The target is a DUF3718 domain-containing protein from Gammaproteobacteria. Its site is a mostly helical surface with adjoining loops, and the binder is a 63-residue minibinder.

Target sequence: MKYLLTAALMAASVSAQAAETIDCGEVALKTVYVQADREDGSFHANKMLLLMGAGKNAACSDITFAYLENNDDAYDSTLSMAISAYMAGKKLRVVVEDAPAQADAKRIAWVNFGIRD

Starting binder sequence: QRIYFAGSLPQRVSLYSGVISSLYALGVLSDDQKDDLLRRLREFPEAANAISDEYQDLVEENQ

Computed backbone of the complex, before any changes:
Amino acid sequence: MKYLLTAALMAASVSAQAAETIDCGEVALKTVYVQADREDGSFHANKMLLLMGAGKNAACSDITFAYLENNDDAYDSTLSMAISAYMAGKKLRVVVEDAPAQADAKRIAWVNFGIRD
Amino acid sequence: QRIYFAGSLPQRVSLYSGVISSLYALGVLSDDQKDDLLRRLREFPEAANAISDEYQDLVEENQ
């Protein structure tokens, strides 16, 4: 019976590697996309995308967009903050997950407004 | 400037509630404006689009 070997492989494959984040900075949003369930199979389907403009840090120079899936528990809150910043002409701080870019985008870890005095 | 929005009535109510709260956090809405809009959205969800038009007007006035 080889269940111990299977358990060891599963334990070995579950690294305690915390997801790192990349701070794209306080950015002006050029637009906000809300993508429907597109039949063309696009990676961008079922996501919001934030088109990051002025203020984007060099650490995010390899991407144009920050995204979040519409099934994420933070989707509505993140979208509400993005729409509000875009509409009010205010910057939004965008922090993304440190993972390989997909379709010129990285996944949102969080967003926040600037600190007020 | 007009925002893009989509979804069912419950999704729009959730979104617009978050927008009202965010506009308050950004200093666009007063305490009283935020509380009134959120209360009306909760009590009259069928008026969600009209409430959205109202806070968009307030954003334009604040600019």
């Amino acid at each position: 019976m080889k269940y111990l070997l299977t358990a060891a492989l599963m334990a070995a494959s579950v690294s305690a590697q915390a997801a790192e984040t990349i701070d794209c900075g306080e950015v002006a949003l050029k637009t906000v996309y809300v993508q429907a369930d597109r039949e063309d199979g696009s990676f961008h389907a079922n996501k919001m995308l934030l088109l990051m403009g002025a203020g984007k840090n060099a650490a995010c120079s390899d991407i144009t967009f920050a995204y979040l899936e519409n099934n994420d528990d933070a989707y509505d809150s993140t979208l509400s903050m993005a729409i509000s910043a875009y509409m009010a002409g205010k910057k939004l701080r965008v922090v993304v997950e440190d993972a390989p870019a997909q379709a010129d985008a990285k996944r949102i870890a969080w967003v926040n407004f600037g600190i007020r005095d | 400037q007009r925002i893009y929005f989509a979804g069912s009535l419950p999704q729009r109510v959730s979104l617009y509630s978050g927008v009202i709260s965010s506009l308050y956090a950004l200093g666009v809405l007063s305490d009283d404006q935020k509380d009134d809009l959120l209360r009306r959205l909760r009590e009259f969800p069928e008026a969600a689009n009209a409430i959205s038009d109202e806070y968009q007007d307030l954003v334009e006035e604040n600019q």

On the target, the helical part of the site runs from Tyr75 to Ala88, while Gly89, Lys90, Phe113 and Arg116 lie in loops. All structures and binding effects here are computed rather than measured, and may be mistaken. Each mutant is made from, and compared with, the best binder so far, called the parent sequence. Mutations are always in the binder.

## Mutant 1: Gly27Arg, Gln63Pro

Both positions are in loops. Gly27 grazes target Arg116, and Gln63 hydrogen-bonds to the backbone of target Met87. The mutant is predicted to engage the target less strongly than the parent sequence does, and is dropped. It has no reliable pose. Repulsion between the arginines and loss of the hydrogen bond are both plausible causes.

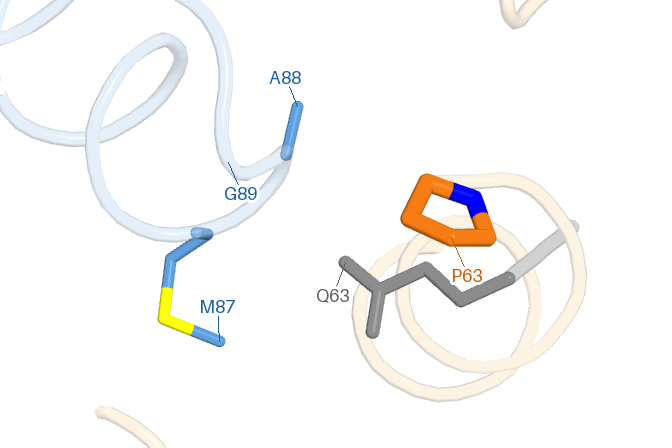
Gln63Pro beside target Met87, Ala88 and Gly89, with the old side chain gray, the new one orange and target residues blue. Only one of the repeated predictions is pictured each time, with dashes for its possible hydrogen bonds; some don't hold up in repeat predictions, and the text doesn't count them.

## Mutant 2: Val19Phe, Leu23Phe

In helix 1, Val19 rests against target Ser80 and Ile83, and Leu23 against target Ser84 and Met87. Predicted effect on binding: unfavorable, so the parent sequence stays. The binder cannot be placed with confidence, perhaps because the rings crowd the target helix.

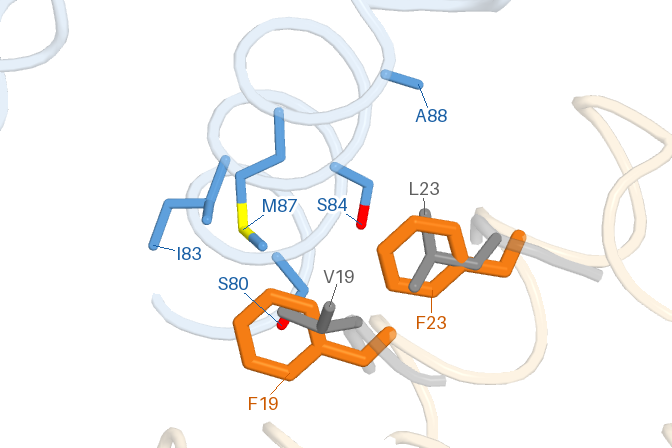
Val19Phe and Leu23Phe with target Ser80, Ile83, Ser84 and Met87.

## Mutant 3: Gln1His, Leu23Gln

Terminal Gln1 makes no lasting contact, while Leu23 meets target Ser84 and Met87. For this mutant, the modelled interface binds worse, and neither mutation is kept. Its pose is uncertain. A polar amide may substitute poorly for leucine, though that change is not isolated.

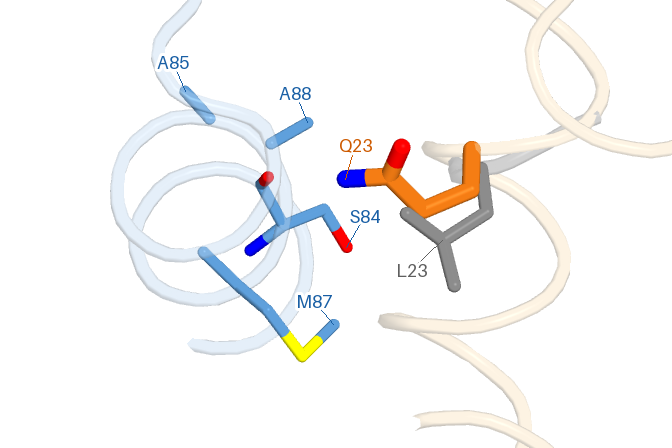
Leu23Gln, laid onto the earlier pose, near target Ser84, Met87 and Ala88.

## Mutant 4: Val19Ile

Val19 touches target Ser80 and Ile83, and its backbone hydrogen-bonds to target Ser84. The mutant is predicted to engage the target more strongly and becomes the parent sequence. Ile19 keeps those partners, and its extra carbon probably fills the space better. Elsewhere, the backbone of binder Tyr24 gains a hydrogen bond to target Arg116, while binder Gln56 leaves target Met87.

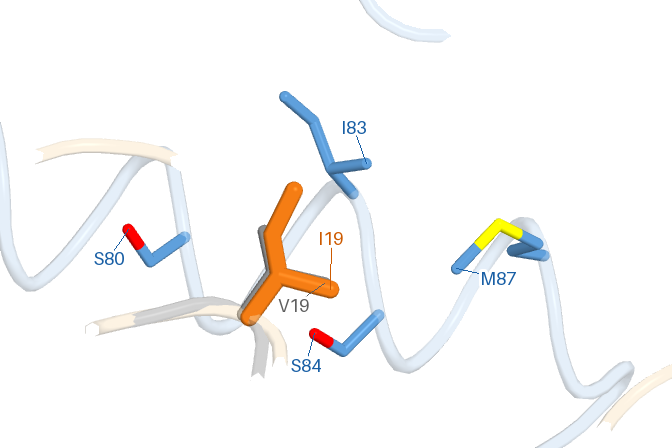
Val19Ile with target Ser80, Ile83, Ser84 and Met87.

## Mutant 5: Gly18His, Leu23Tyr

Gly18 in helix 1 only brushes target Ser80, and Leu23 lies against target Ser84 and Met87. Computed effect: strongly unfavorable, and the pair is discarded. No dependable pose emerges. Both mutations add bulk, which may hold the helices apart.

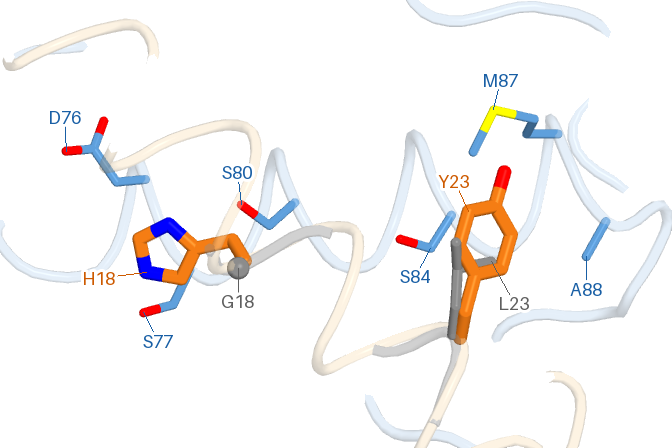
Gly18His and Leu23Tyr, laid onto the earlier pose, near target Asp76, Ser80, Ser84 and Met87.

## Mutant 6: Tyr55His, Gln63Phe

Tyr55 in helix 3 leans on target Met87, whose backbone hydrogen-bonds with binder Gln63. The interface is predicted to bind far worse, so the parent sequence stands. The pose is unresolved. Histidine offers less nonpolar surface and phenylalanine lacks the amide, so either could loosen the hold on Met87.

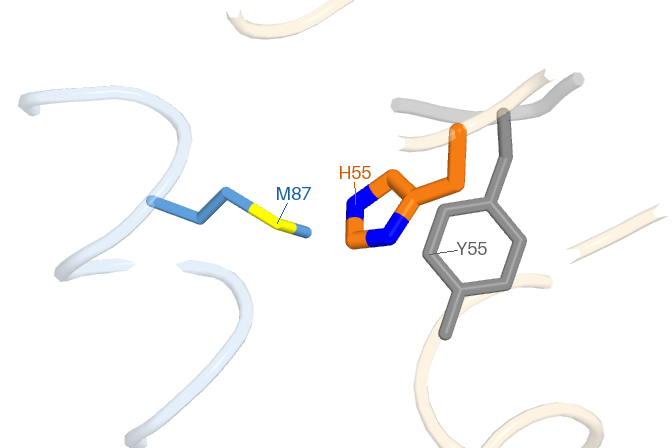
Tyr55His, laid onto the earlier pose, beside target Met87.

## Mutant 7: Ser22Met, Tyr55His

Ser22 in helix 1 contacts target Phe113, and Tyr55 contacts target Met87. The mutant is expected to engage the target much less strongly and is set aside. It finds no trustworthy placement. Tyr55His is now common to two large losses, but methionine might also be too long for position 22.

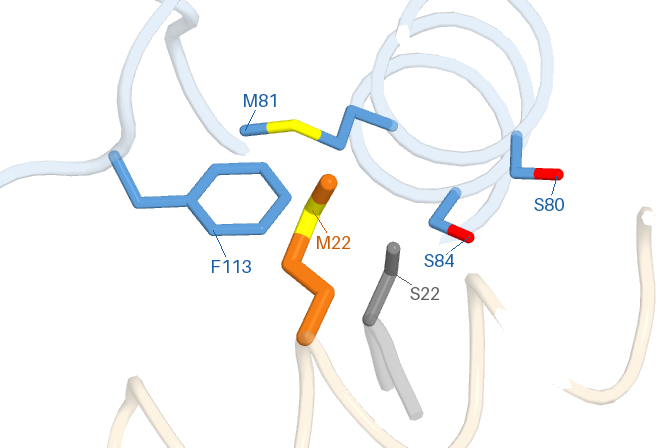
Ser22Met, laid onto the earlier pose, among target Ser80, Met81, Ser84 and Phe113.

## Mutant 8: Leu15Ala, Gly18Ala

Leu15 in helix 1 covers target Leu79 and Ile83. Its backbone hydrogen-bonds to target Ser80, which Gly18 just reaches. Predicted effect: strongly unfavorable, and both mutations are dropped. Without a clear pose, lost hydrophobic contact at 15 and crowding at 18 are only candidate explanations.

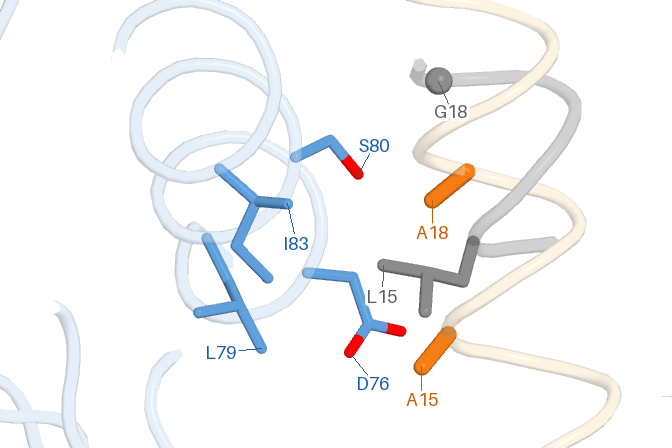
Leu15Ala and Gly18Ala with target Asp76, Leu79, Ser80 and Ile83.

## Mutant 9: Leu15Ile, Tyr55Phe

Leu15 sits on target Leu79 and Ile83, and Tyr55 on target Met87. For this mutant, the modelled interface binds far better, and both mutations enter the parent sequence.

Ile15 touches target Asp76 and Leu79 and retains the backbone bond to target Ser80, while Phe55 stays on Met87. Binder Gln11 and Ser14 pick up hydrogen bonds to Asp76, and binder Tyr24 loses its bond to target Arg116. Isoleucine's branching may settle this end of helix 1 against Asp76, and a ring without a hydroxyl may suit methionine better. Their shares cannot be separated here.

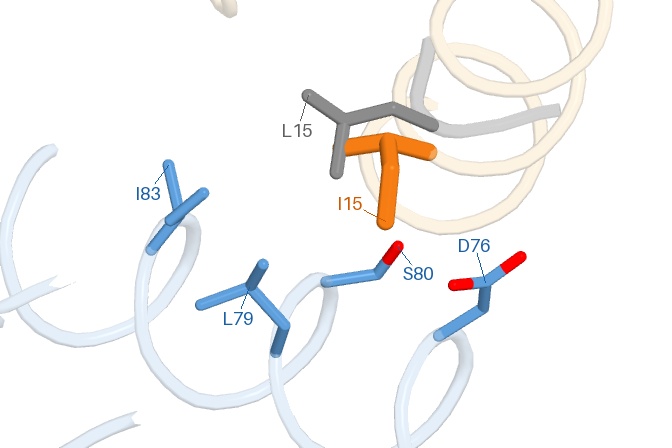
Leu15Ile with target Asp76, Leu79, Ser80 and Ile83.

## Mutant 10: Gln11Arg, Leu23Pro

In helix 1, Gln11 hydrogen-bonds to target Asp76 and Leu23 touches target Ser84. The mutant is predicted to engage the target far more weakly and is not kept. Its placement is unreliable. Proline probably disrupts the helix, which would mask any effect of the arginine.

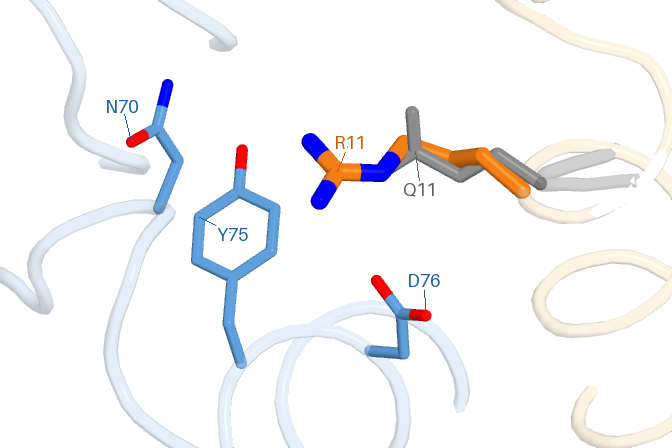
Gln11Arg near target Asn70, Tyr75 and Asp76.

## Mutant 11: Leu23Phe

Leu23, against target Ser84, now changes alone. Computed effect: strongly unfavorable, so leucine stays. No convincing pose forms. A rigid ring likely fits poorly this close to the target helix, even though it is hydrophobic.

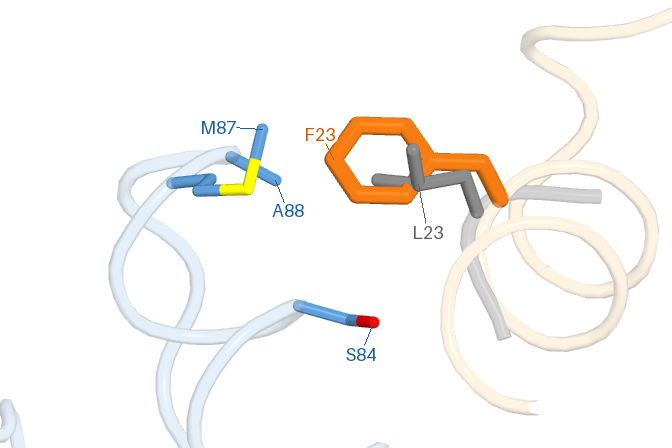
Leu23Phe with target Ser84, Met87 and Ala88.

## Mutant 12: Leu23Ile, Leu26Met

Both helix 1 leucines touch target Ser84, and Leu26 also reaches target Lys90 and Phe113. The interface is predicted to bind far worse, and the parent sequence is unchanged. The pose is undetermined. Both replacements preserve approximate size and nonpolar character, suggesting that shape matters at one or both positions.

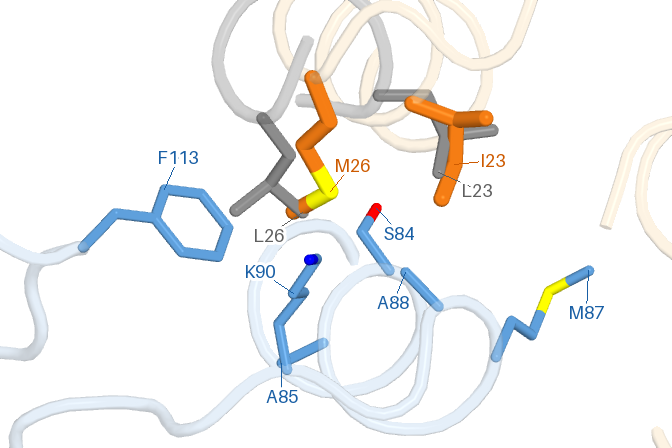
Leu23Ile and Leu26Met with target Ser84, Met87, Lys90 and Phe113.

## Mutant 13: Leu26Met, Gln56Lys

Leu26 nestles among target Ser84, Lys90 and Phe113, and Gln56 in helix 3 is back against target Met87 in this parent sequence. The mutant is computed to engage the target much less strongly and is discarded. Met26 keeps leucine's partners and adds target Ala85, but Lys56 makes no stable contact, and binder Ile19 loses its backbone bond to Ser84. Methionine may nudge helix 1 out of place, or lysine may weaken helix 3's hold.

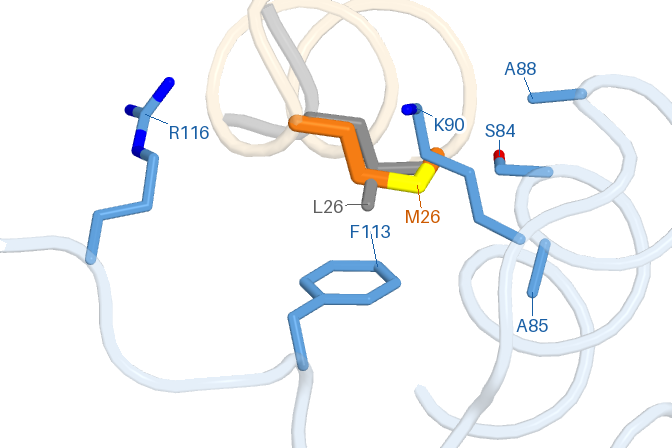
Leu26Met among target Ser84, Ala85, Lys90 and Phe113.

## Mutant 14: Leu26Trp, Val28Lys

Leu26 contacts target Ser84, Lys90 and Phe113, while Val28 in the following loop skims target Ala88. Predicted effect: strongly unfavorable, and neither mutation is retained. The binder has no well-defined pose. Tryptophan may overfill leucine's space, or lysine may bring charge too near a nonpolar patch.

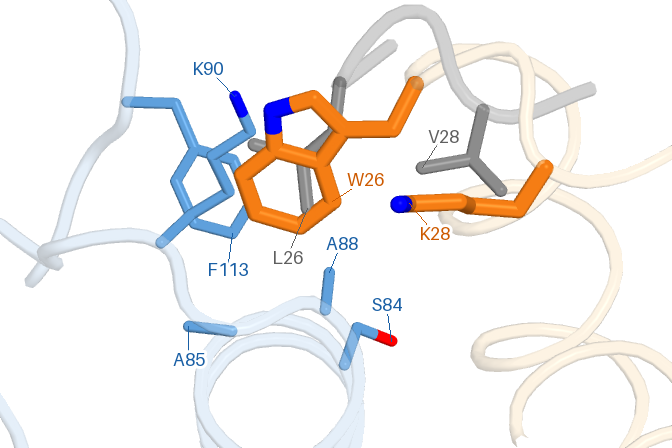
Leu26Trp and Val28Lys with target Ser84, Ala88, Lys90 and Phe113.

## Mutant 15: Ser14Arg, Phe44His

Ser14 in helix 1 hydrogen-bonds to target Asp76, and loop residue Phe44 has no regular target partner. The modelled interface binds better, and both mutations are carried forward. Arg14 forms a salt bridge with Asp76, while His44 also lacks a steady contact. Charge pairing is the likelier cause, although it is not tested alone.

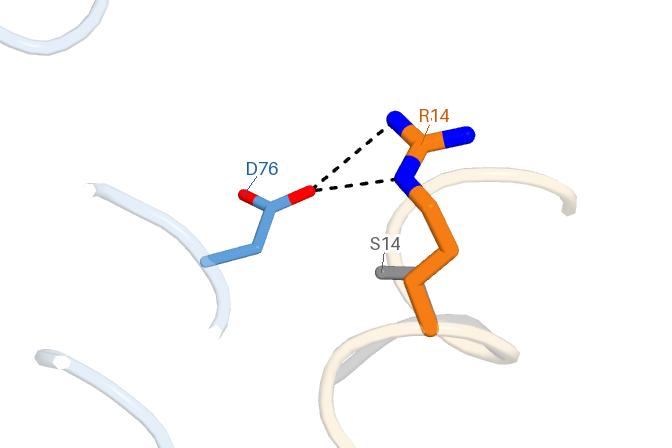
Ser14Arg beside target Asp76.

## Mutant 16: Ile15Leu, Asp36Asn

Ile15 lies on target Asp76 and Leu79, and Asp36 in helix 2 makes no consistent contact. The mutant is predicted to engage the target far less strongly, so the parent sequence stays. Leu15 shifts to target Leu79, Ser80 and Ile83. Binder Gln11 loses its bond to Asp76, and binder Phe5 comes off Leu79. This mirrors mutant 9 and supports a role for isoleucine in seating the helix, though Asp36Asn may contribute.

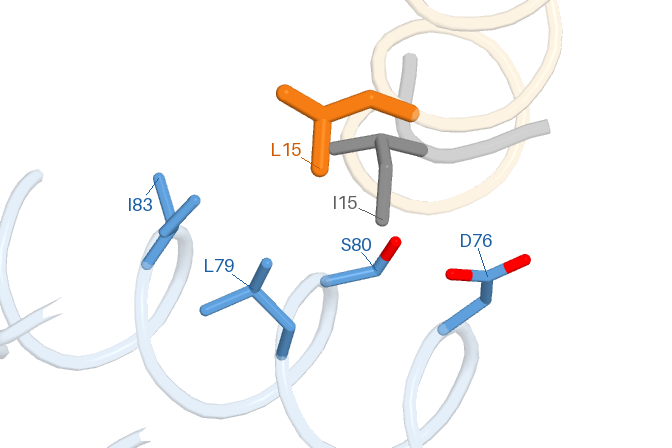
Ile15Leu with target Asp76, Leu79, Ser80 and Ile83.

## Mutant 17: Ile3Phe, Val59Ile

Ile3 in the opening loop currently touches target Tyr86, and Val59 in helix 3 touches target Met87. Computed effect: favorable, and both mutations join the parent sequence. Phe3 now lies against target Ile83 and Met87, and Ile59 remains on Met87. The larger nonpolar side chains may together enclose the methionine more fully.

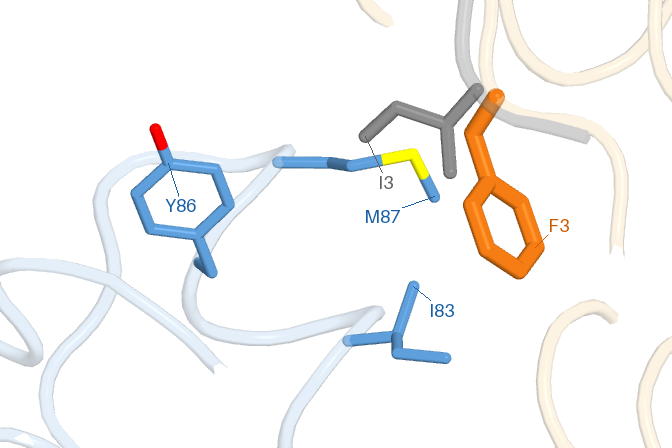
Ile3Phe with target Ile83, Tyr86 and Met87.

## Mutant 18: Leu23Trp

Leu23 still rests on target Ser84. For this mutant, the interface is predicted to bind far worse, and leucine is kept. No credible pose appears. As with phenylalanine, the ring probably cannot fit a space that suits leucine's shape.

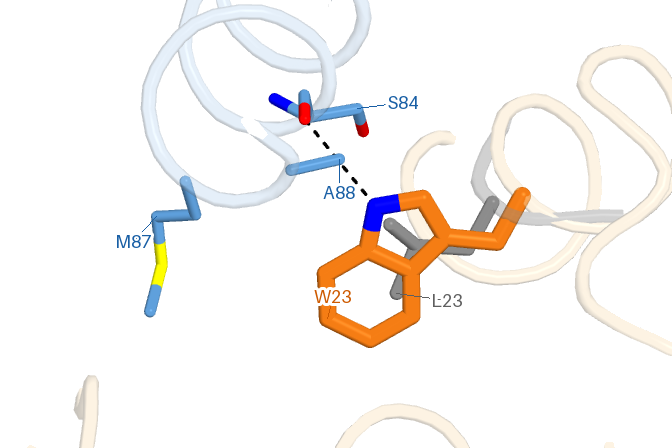
Leu23Trp with target Ser84, Met87 and Ala88.

## The resulting design

The best design is mutant 17, which carries Ile3Phe, Ser14Arg, Leu15Ile, Val19Ile, Phe44His, Tyr55Phe and Val59Ile. It is predicted to bind far better than the starting binder, and its interface is modelled with confidence.

Final binder sequence: QRFYFAGSLPQRVRIYSGIISSLYALGVLSDDQKDDLLRRLREHPEAANAISDEFQDLIEENQ

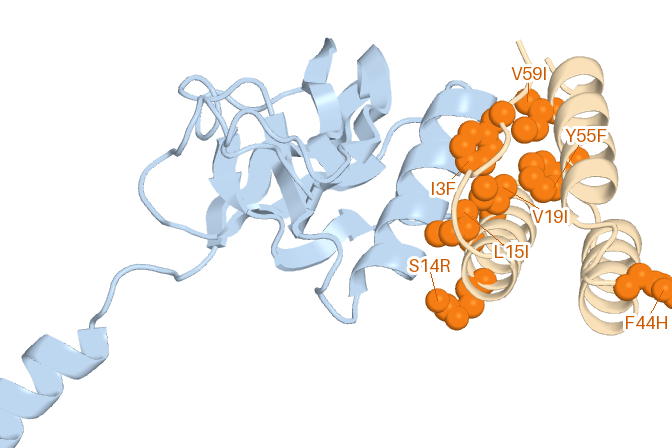
The final complex, with the target pale blue, the binder pale orange and side chains that differ from the start as orange spheres.

## What this target wants

The predictions favor a closely fitted binder helix along the target's helical face. At one end, target Asp76 takes a hydrogen bond from binder Gln11 and a positive charge from binder Arg14. Branched aliphatic side chains follow: Ile15 on target Leu79, Ile19 on target Ser80 and Ile83, Leu23 on target Ser84, and Leu26 among target Ser84, Lys90 and Phe113. The binder's small Ser22 and Ala25 also meet Phe113, and the Ala25 backbone bonds to target Arg116.

Around target Met87, the favored design places nonpolar Phe3, Phe55 and Ile59, with Gln56 alongside and Gln63 bonding to the methionine's backbone.

The clearest thing to avoid is an aromatic ring at binder position 23, where every mutant replacing leucine is predicted to bind worse. On the weaker evidence of paired mutations, the predictions also disfavor leucine or alanine at 15, phenylalanine at 19, histidine at 55, and the replacements tried for Gly18, Ser22, Leu26 and Gln63.